# Tuning a nanobody against the loops of a Cypionkella FixH family protein

The nanobody covered a patch of loops on a FixH family protein from Cypionkella, a surface of methionines and glycines flanked by acidic residues. All structures and outcomes here were computed by a predictive model, and none was tested experimentally.

Target: MNIKHPARSFVLAQALTLAATFGALAAPEDYTFKIIGSELHQGAGAAITVSPTDLRTNAPASDAVIFTTRLDMAPEGMEGMTTPVEAVASGIPGQYQFKADLAMAGDWRFQIAAKVQGEAETVQGELILGVKP

Starting nanobody: DVQLVESGGGLVQPGGSLRLSCAASESIISVYPMAWYRQGPGEQRELVAVIDTRGSTKYADSVKGRFTISRDNAKNMVYLLMSNLRPEDTAVYYCNRILHKPWGQGTQVTVSS

Predicted complex (target, then binder):
């Protein structure tokens, strides 16, 4: 045997890499939440629309159930500045709409937990909402 | 149904002090962010001070360093301590959740020059 076949060594490394990705179970970091729509202004009944997106496929999660939300002004140092978040129908698969009173301009933190069909673990996300006067 | 009753207003000279009080049901002060607003003659109602459920505060620039918002959850009270009062602080002062409704009667503060 003169030499080892370089392609076989490279193929073995490739095969081990592929085997490491075989059990690609979704994790919370495989999703991102995106804000959909126009800028937010302070006021009653602001509409907030989010889209949980699977980063592996770049597709919206149309079979998500959002079961926990929190909206506060922690980015402004006011974690106790909270407002109720009401889920409303968006009519668009993969888009999830909420109503909330945004009583102050500034940055709001929107924390979201969702169950996505086919995923073993809770998908969590955090958005910073810039709220203008 | 919760009622908010403001008190402690009055006539004061420039540079003087007043403490406003806001009485509410015990179920509202400890669970919601609370605020003081004011409305001067011919002006829109403006946010003056806010206190969140954790005790963090924020103030309008025009009152920063002169006004202090506080609360007493055991007494179900919110306060506004106003110091170094100026004629432009003349207004009806309102206490509320950081939401529109309902507004109380307010308490008149008049700073005479």
């Amino acid at each position: 045997m003169n030499i080892k076949h370089p392609a076989r060594s490279f193929v073995l490394a490739q095969a081990l890499t592929l085997a490491a990705t075989f059990g690609a179970l979704a994790a919370p970091e495989d999703y991102t939440f995106k804000i959909i729509g126009s800028e937010l202004h302070q006021g009653a009944g602001a509409a907030i629309t989010v889209s949980p997106t699977d980063l592996r496929t770049n597709a919206p999660a149309s079979d998500a159930v959002i079961f926990t939300t929190r909206l506060d002004m922690a980015p402004e140092g006011m974690e106790g500045m909270t407002t109720p978040v009401e889920a409303v129908a968006s009519g668009i698969p993969g888009q999830y709409q909420f109503k909330a009173d945004l009583a102050m301009a500034g940055d709001w933190r929107f924390q979201i937990a969702a169950k996505v069909q086919g995923e073993a673990e809770t998908v969590q996300g955090e958005l910073i909402l810039g709220v203008k006067p | 149904d919760v009622q908010l009753v403001e008190s402690g207003g009055g006539l004061v000279q420039p540079g003087g002090s007043l403490r406003l009080s806001c009485a509410a049901s015990e179920s509202i002060i400890s669970v919601y962010p609370m605020a003081w607003y004011r409305q001067g003659p011919g002006e829109q109602r403006e946010l003056v001070a806010v206190i969140d459920t954790r005790g963090s505060t924020k103030y309008a620039d025009s009152v920063k360093g002169r006004f202090t918002i506080s609360r007493d959850n055991a007494k179900n009270m919110v306060y506004l301590l106003m110091s170094n009062l100026r004629p432009e602080d003349t207004a009806v002062y309102y206490c509320n959740r950081i939401l529109h409704k309902p507004w109380g009667q307010g308490t008149q503060v008049t700073v005479s020059s």

Numbering runs sequentially along each chain rather than following an antibody scheme. Replacements are always in the binder, and the parent sequence means the best design up to that point.

## CDR1 and CDR2 along the methionine loop

Consider P33L+K58R. P33 rested on target M81, while K58 formed a salt bridge with target E76 and lay against M78 and M104. Relative to the parent sequence, predicted affinity was sharply lowered. The model could not place this variant reliably, so neither replacement could be singled out.

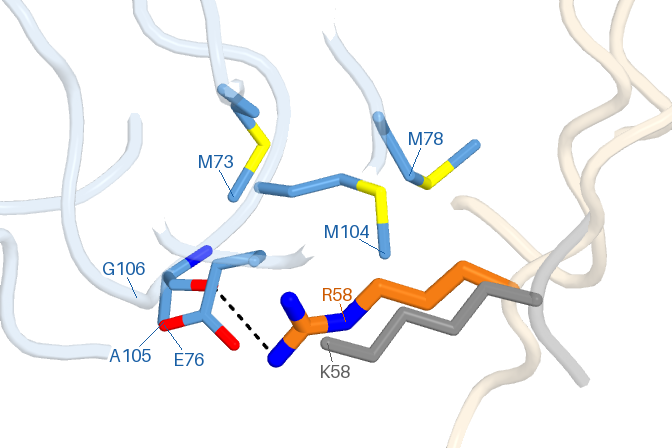
K58R near target E76, M78 and M104, with the old side chain gray, the new one orange and target residues blue. These views use one predicted model apiece and draw its polar contacts as dashes; the text goes by what most predictions agree on, which may be fewer bonds.

The variant R54N shortened a side chain that leaned on target G80. Predicted binding was roughly preserved, and the parent sequence stayed. N54 only grazed target E79 and G80, and binder D52 lost its hydrogen bond to the target M81 backbone. Arginine apparently contributed little in this setting.

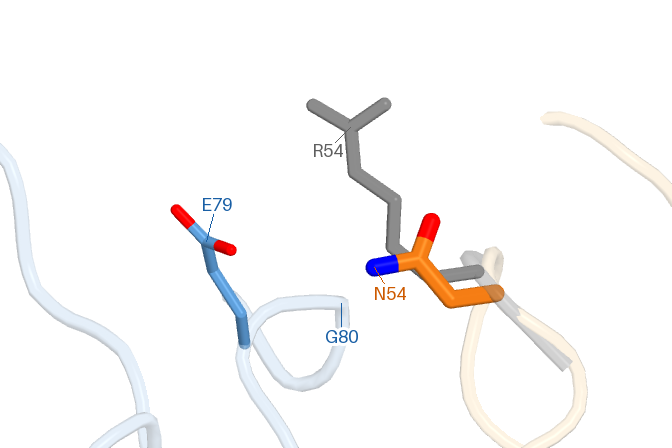
R54N beside target E79 and G80.

P33I+D52E+T53I+K58G changed P33 and K58 along with D52, which nestled among target M78, G80 and M81. Both D52 and T53 hydrogen-bonded to the target backbone there. Modelled binding went far down. No dependable pose emerged, possibly because the close backbone fit and the salt bridge were disturbed together.

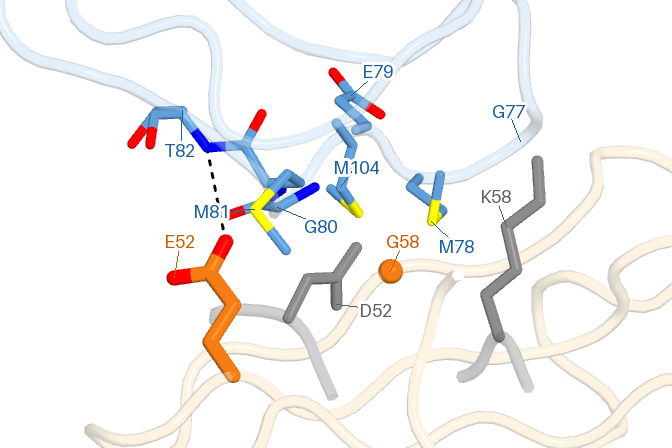
D52E and K58G around target M78, G80, M81 and M104.

## CDR2 and CDR3 around M81 and A103

Take T53R+T57G+I98L+L99Q. T53 bonded to target G80, T57 brushed M78, I98 sat against M81 and A103, and L99 against D101. Predicted affinity was greatly lowered. The binding mode became uncertain, leaving the cause unresolved.

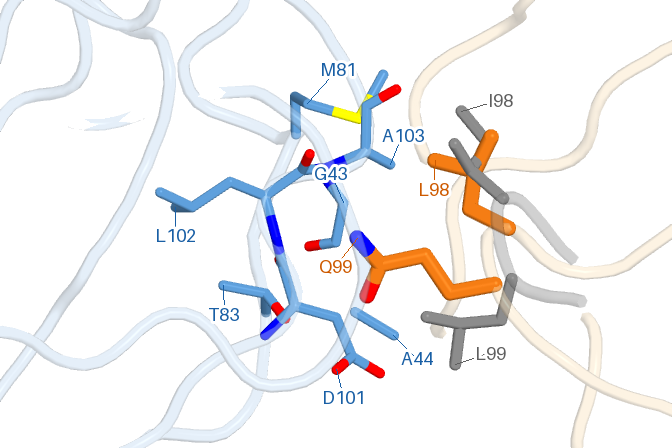
L99Q and I98L, overlaid on the parent pose, near target M81, D101 and A103.

P33I+V50T altered two neighbours of target M81, with V50 also touching M78 and M104. Computed binding was much diminished. There was no trustworthy pose, though a threonine hydroxyl would plausibly be unwelcome among methionines.

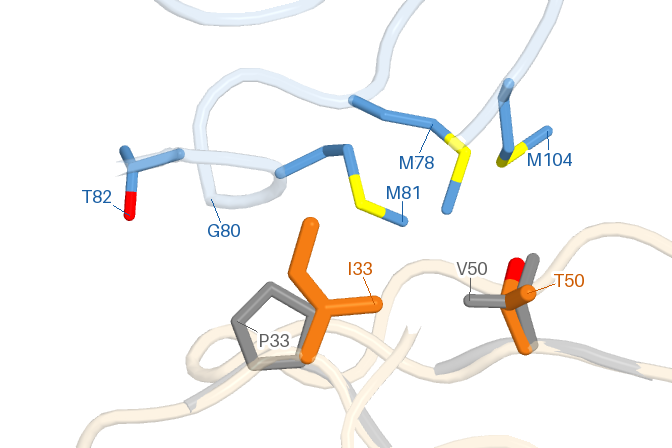
P33I and V50T, overlaid on the parent pose, near target M78, M81 and M104.

V50A+D52G+S56D+I98R replaced three residues touching target M81, plus S56, which contacted M78 and hydrogen-bonded to the G77 backbone. Predicted binding went down steeply, and the model settled on no clear arrangement. Trimming V50 and D52 may have hollowed out the interface.

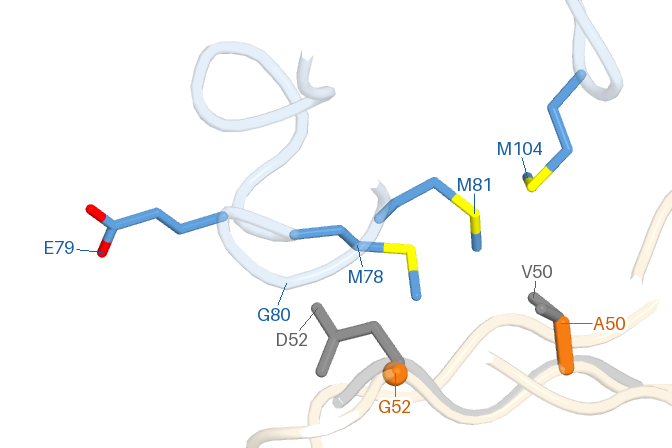
D52G and V50A, overlaid on the parent pose, near target M78, G80 and M81.

In R54Y+K58T+I98M+H100Y, the old residues touched target G80 (R54), E76, M78 and M104 (K58), and M81 and A103 (I98); H100 had no consistent partner. Expected affinity was heavily lowered, with the docking left uncertain. Threonine cannot form lysine's salt bridge, but that was only one candidate cause.

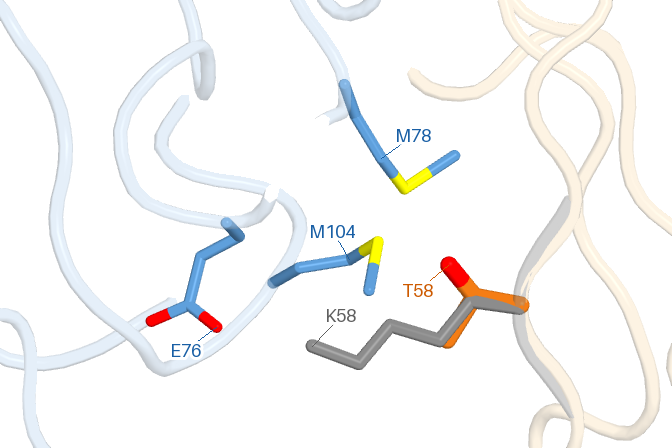
K58T, overlaid on the parent pose, near target E76, M78 and M104.

I98Q put a polar side chain where isoleucine had met target M81 and A103. Predicted binding was enhanced, and this became the parent sequence. Q98 kept those contacts and added a hydrogen bond to the target T82 backbone, probably the source of the gain, since an amide can pair with exposed backbone as isoleucine's side chain cannot. Binder D52 and S56 lost their bonds to the target M81 and G77 backbones, respectively.

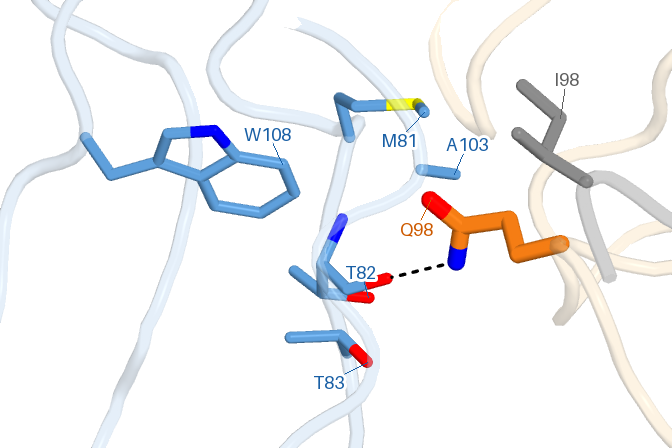
I98Q among target M81, T82 and A103.

## The E79 edge and the methionine cluster

R54N was tried again on the new parent sequence, where R54 formed a salt bridge with target E79 besides touching G80. Modelled binding went far down. N54 merely skimmed target G77. Losing the charge pair likely explained why a previously neutral replacement was now costly.

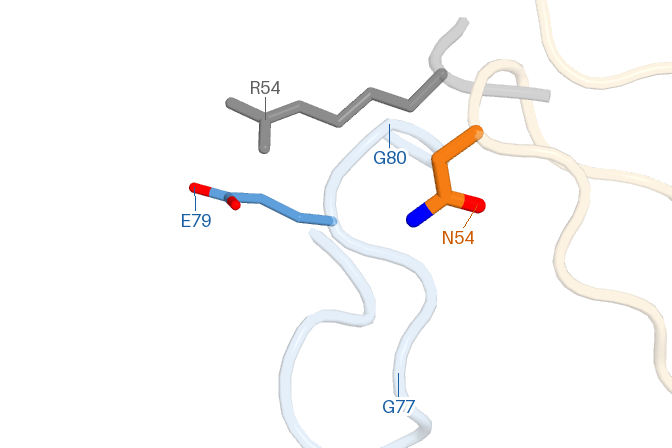
R54N near target G77, E79 and G80.

Consider V50Y+R54H, which changed the valine amid target M78, M81 and M104 and the arginine paired with E79. Predicted affinity was severely lowered, and no convincing complex formed. Tyrosine may have crowded the methionines, while mostly uncharged histidine is a poor salt-bridge partner.

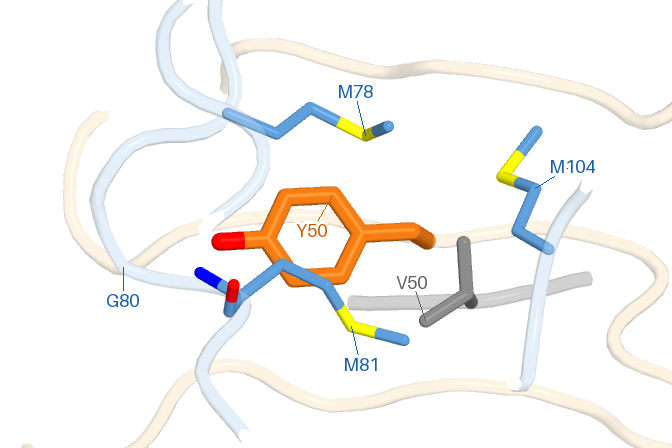
V50Y among target M78, M81 and M104.

V31L+P33Y+R54N+H100N combined two positions lacking steady target contact, V31 and H100, with P33 on target M81 and R54 on E79 and G80. Computed binding was enhanced, and all four replacements were carried forward. Y33 spread across target M81, T82 and A103, whereas N54 made only glancing contact and L31 and N100 had no regular partners. Binder S56 slipped off target M78, and Q98 lost its M81 contact and T82 bond. The broad ring may have offset these losses and the missing salt bridge, although this variant did not isolate it.

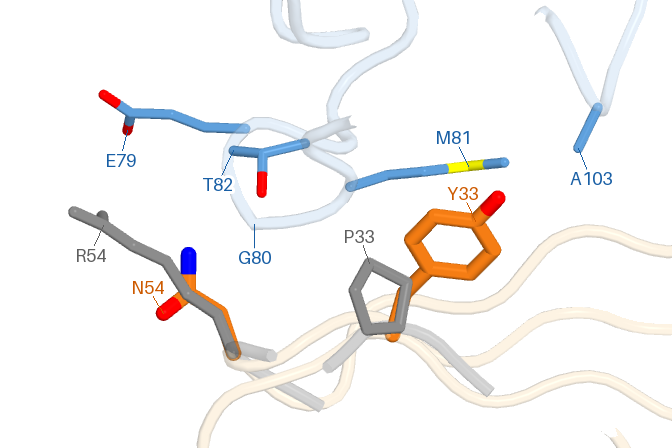
P33Y and R54N along target E79, G80, M81, T82 and A103.

## The rim and the centre of the interface

Before S56D+L99M, S56 hydrogen-bonded to the target G77 backbone and L99 lay against D101 and A103. With the pair, predicted binding went up, giving a new parent sequence. M99 additionally reached target A44, while D56 only brushed G77 and M78. Binder N54 gained a hydrogen bond to target E79, and Q98 recovered its bond to T82. Methionine's longer, flexible chain may have helped, but the credit could not be divided.

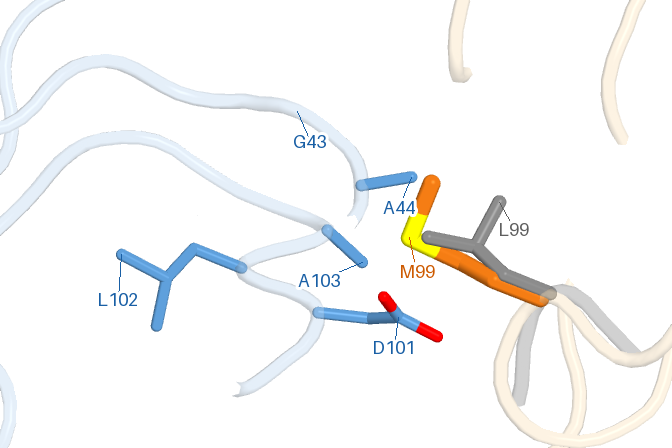
L99M near target A44, D101 and A103.

Take D52W, at the aspartate that fitted against target M78, G80 and M81 and bonded to the G80 backbone. Predicted affinity was drastically lowered, with no reliable placement. The indole was probably too large for this recess and could not reproduce the bond.

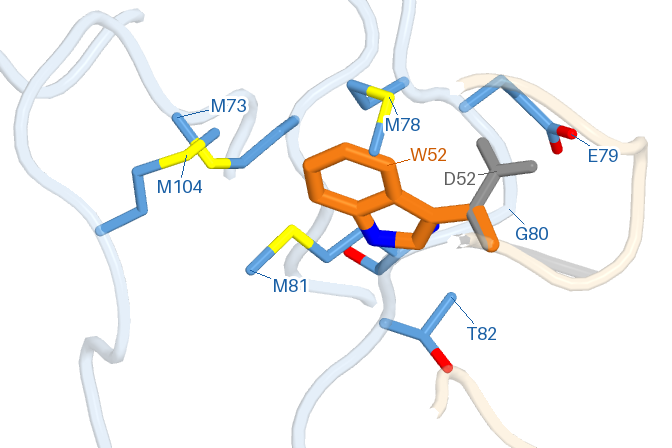
D52W, overlaid on the parent pose, against target M78, G80 and M81.

D56G+Q98I+M99L+N100H restored the original CDR3 and removed the side chain of D56, which grazed target G77 and M78. Q98 had bonded to target T82, M99 had touched A44, D101 and A103, and N100 had no steady partner. Modelled binding was greatly diminished. The pose was unresolved, but the drop was consistent with the earlier gains from variants carrying Q98 and M99.

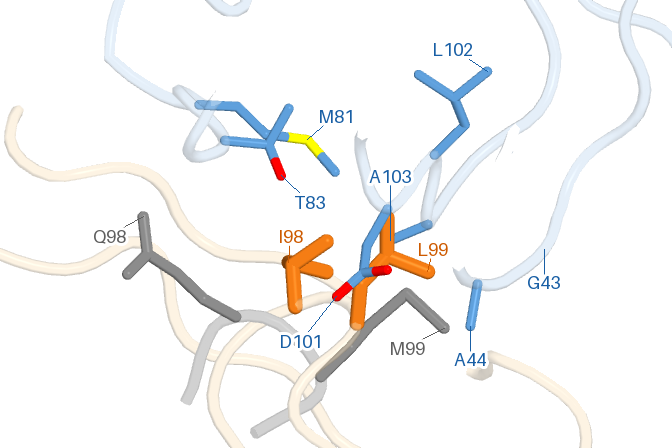
M99L and Q98I, overlaid on the parent pose, near target M81, D101 and A103.

## The M81 face and the G80 backbone

Y33A removed the ring covering target M81, T82 and A103. Predicted binding went down sharply. A33 reached only M81. Binder Q98 moved against target M81 and A103, and K58 traded packing against E76 for a salt bridge, but these shifts did not compensate. This single replacement supported the idea that tyrosine's broad coverage mattered.

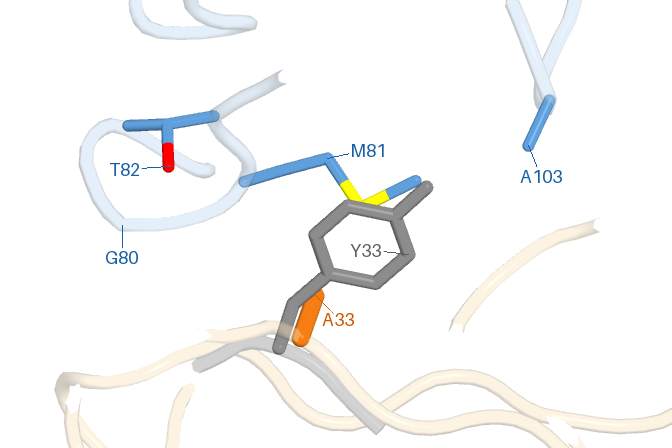
Y33A beside target M81, T82 and A103.

Y33R+T53G+N54R+K58R replaced that same ring, T53 and N54, which bonded to target G80 and E79 respectively, and K58, which lay along E76, M78 and M104. Expected affinity was strongly lowered, and the model found no credible pose. Losing the tyrosine may have sufficed, despite the acidic neighbours available to arginine.

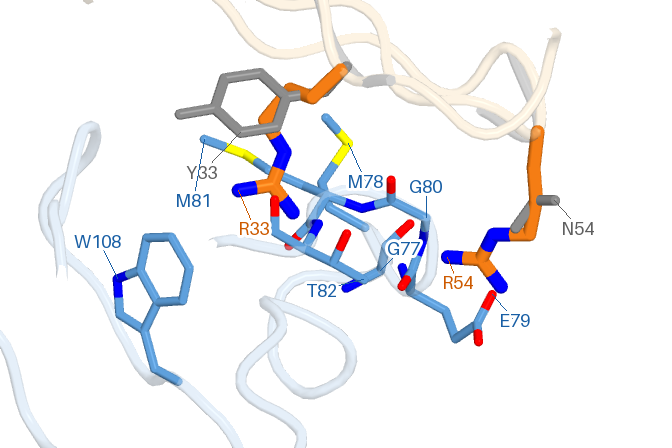
Y33R and N54R, overlaid on the parent pose, near target E79, G80, M81 and T82.

D52Y exchanged the aspartate tucked against target M78, G80 and M81 for a phenol ring. Computed binding was much diminished, and the orientation became uncertain. As with tryptophan, crowding and loss of the G80 bond were the likely reasons.

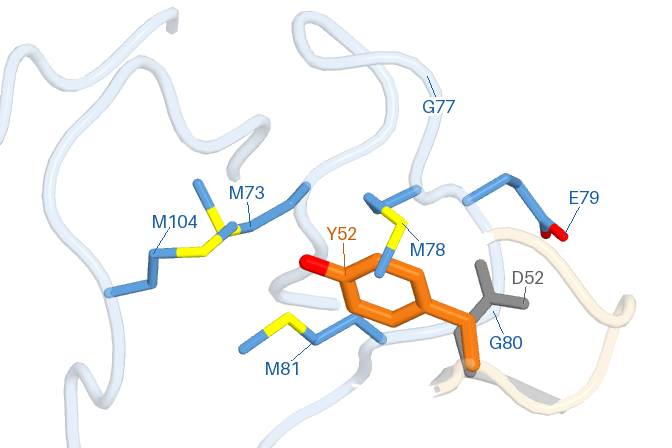
D52Y, overlaid on the parent pose, against target M78, G80 and M81.

## What this target wants from a binder

The best design carried V31L+P33Y+R54N+S56D+I98Q+L99M+H100N. Its predicted binding was far better than that of the start, and its interface was modelled with confidence.

Final nanobody: DVQLVESGGGLVQPGGSLRLSCAASESIISLYYMAWYRQGPGEQRELVAVIDTNGDTKYADSVKGRFTISRDNAKNMVYLLMSNLRPEDTAVYYCNRQMNKPWGQGTQVTVSS

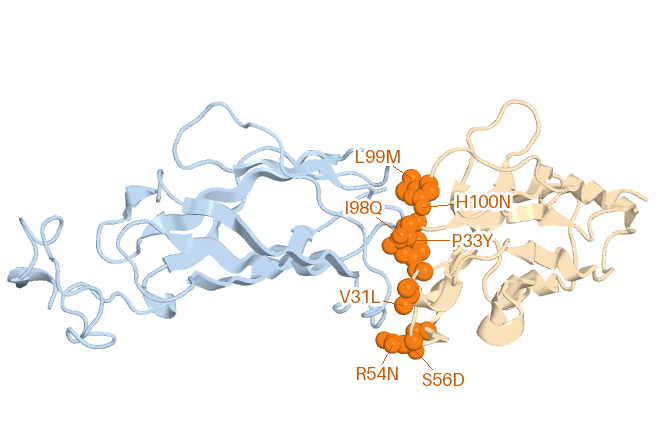
The whole final complex, with the target pale blue, the binder pale orange and side chains that differ from the start as orange spheres.

The predictions favored nonpolar cover for the target's methionines, with hydrogen bonds to the nearby backbone. In the binder, that meant a broad tyrosine at 33 over target M81, T82 and A103, a compact valine at 50 amid M78, M81 and M104, and framework L47 against M104. Binder D52 and T53 held the target G80 backbone, and glutamine at 98 bonded to that of T82.

Around the rim, the preferred design had binder K58 along target E76, M78 and M104, and flexible M99 reaching A44, D101 and A103. Position 54 suited a partner for target E79, either arginine or asparagine depending on the surrounding sequence. The individual value of binder L31, D56 and N100 remained unknown.

The predictions argued most clearly against bulky aromatics at binder position 52 and against shrinking Y33 to alanine. Every variant altering V50, T53 or K58 also fared far worse, though always alongside other replacements, so the case for keeping those three was suggestive only.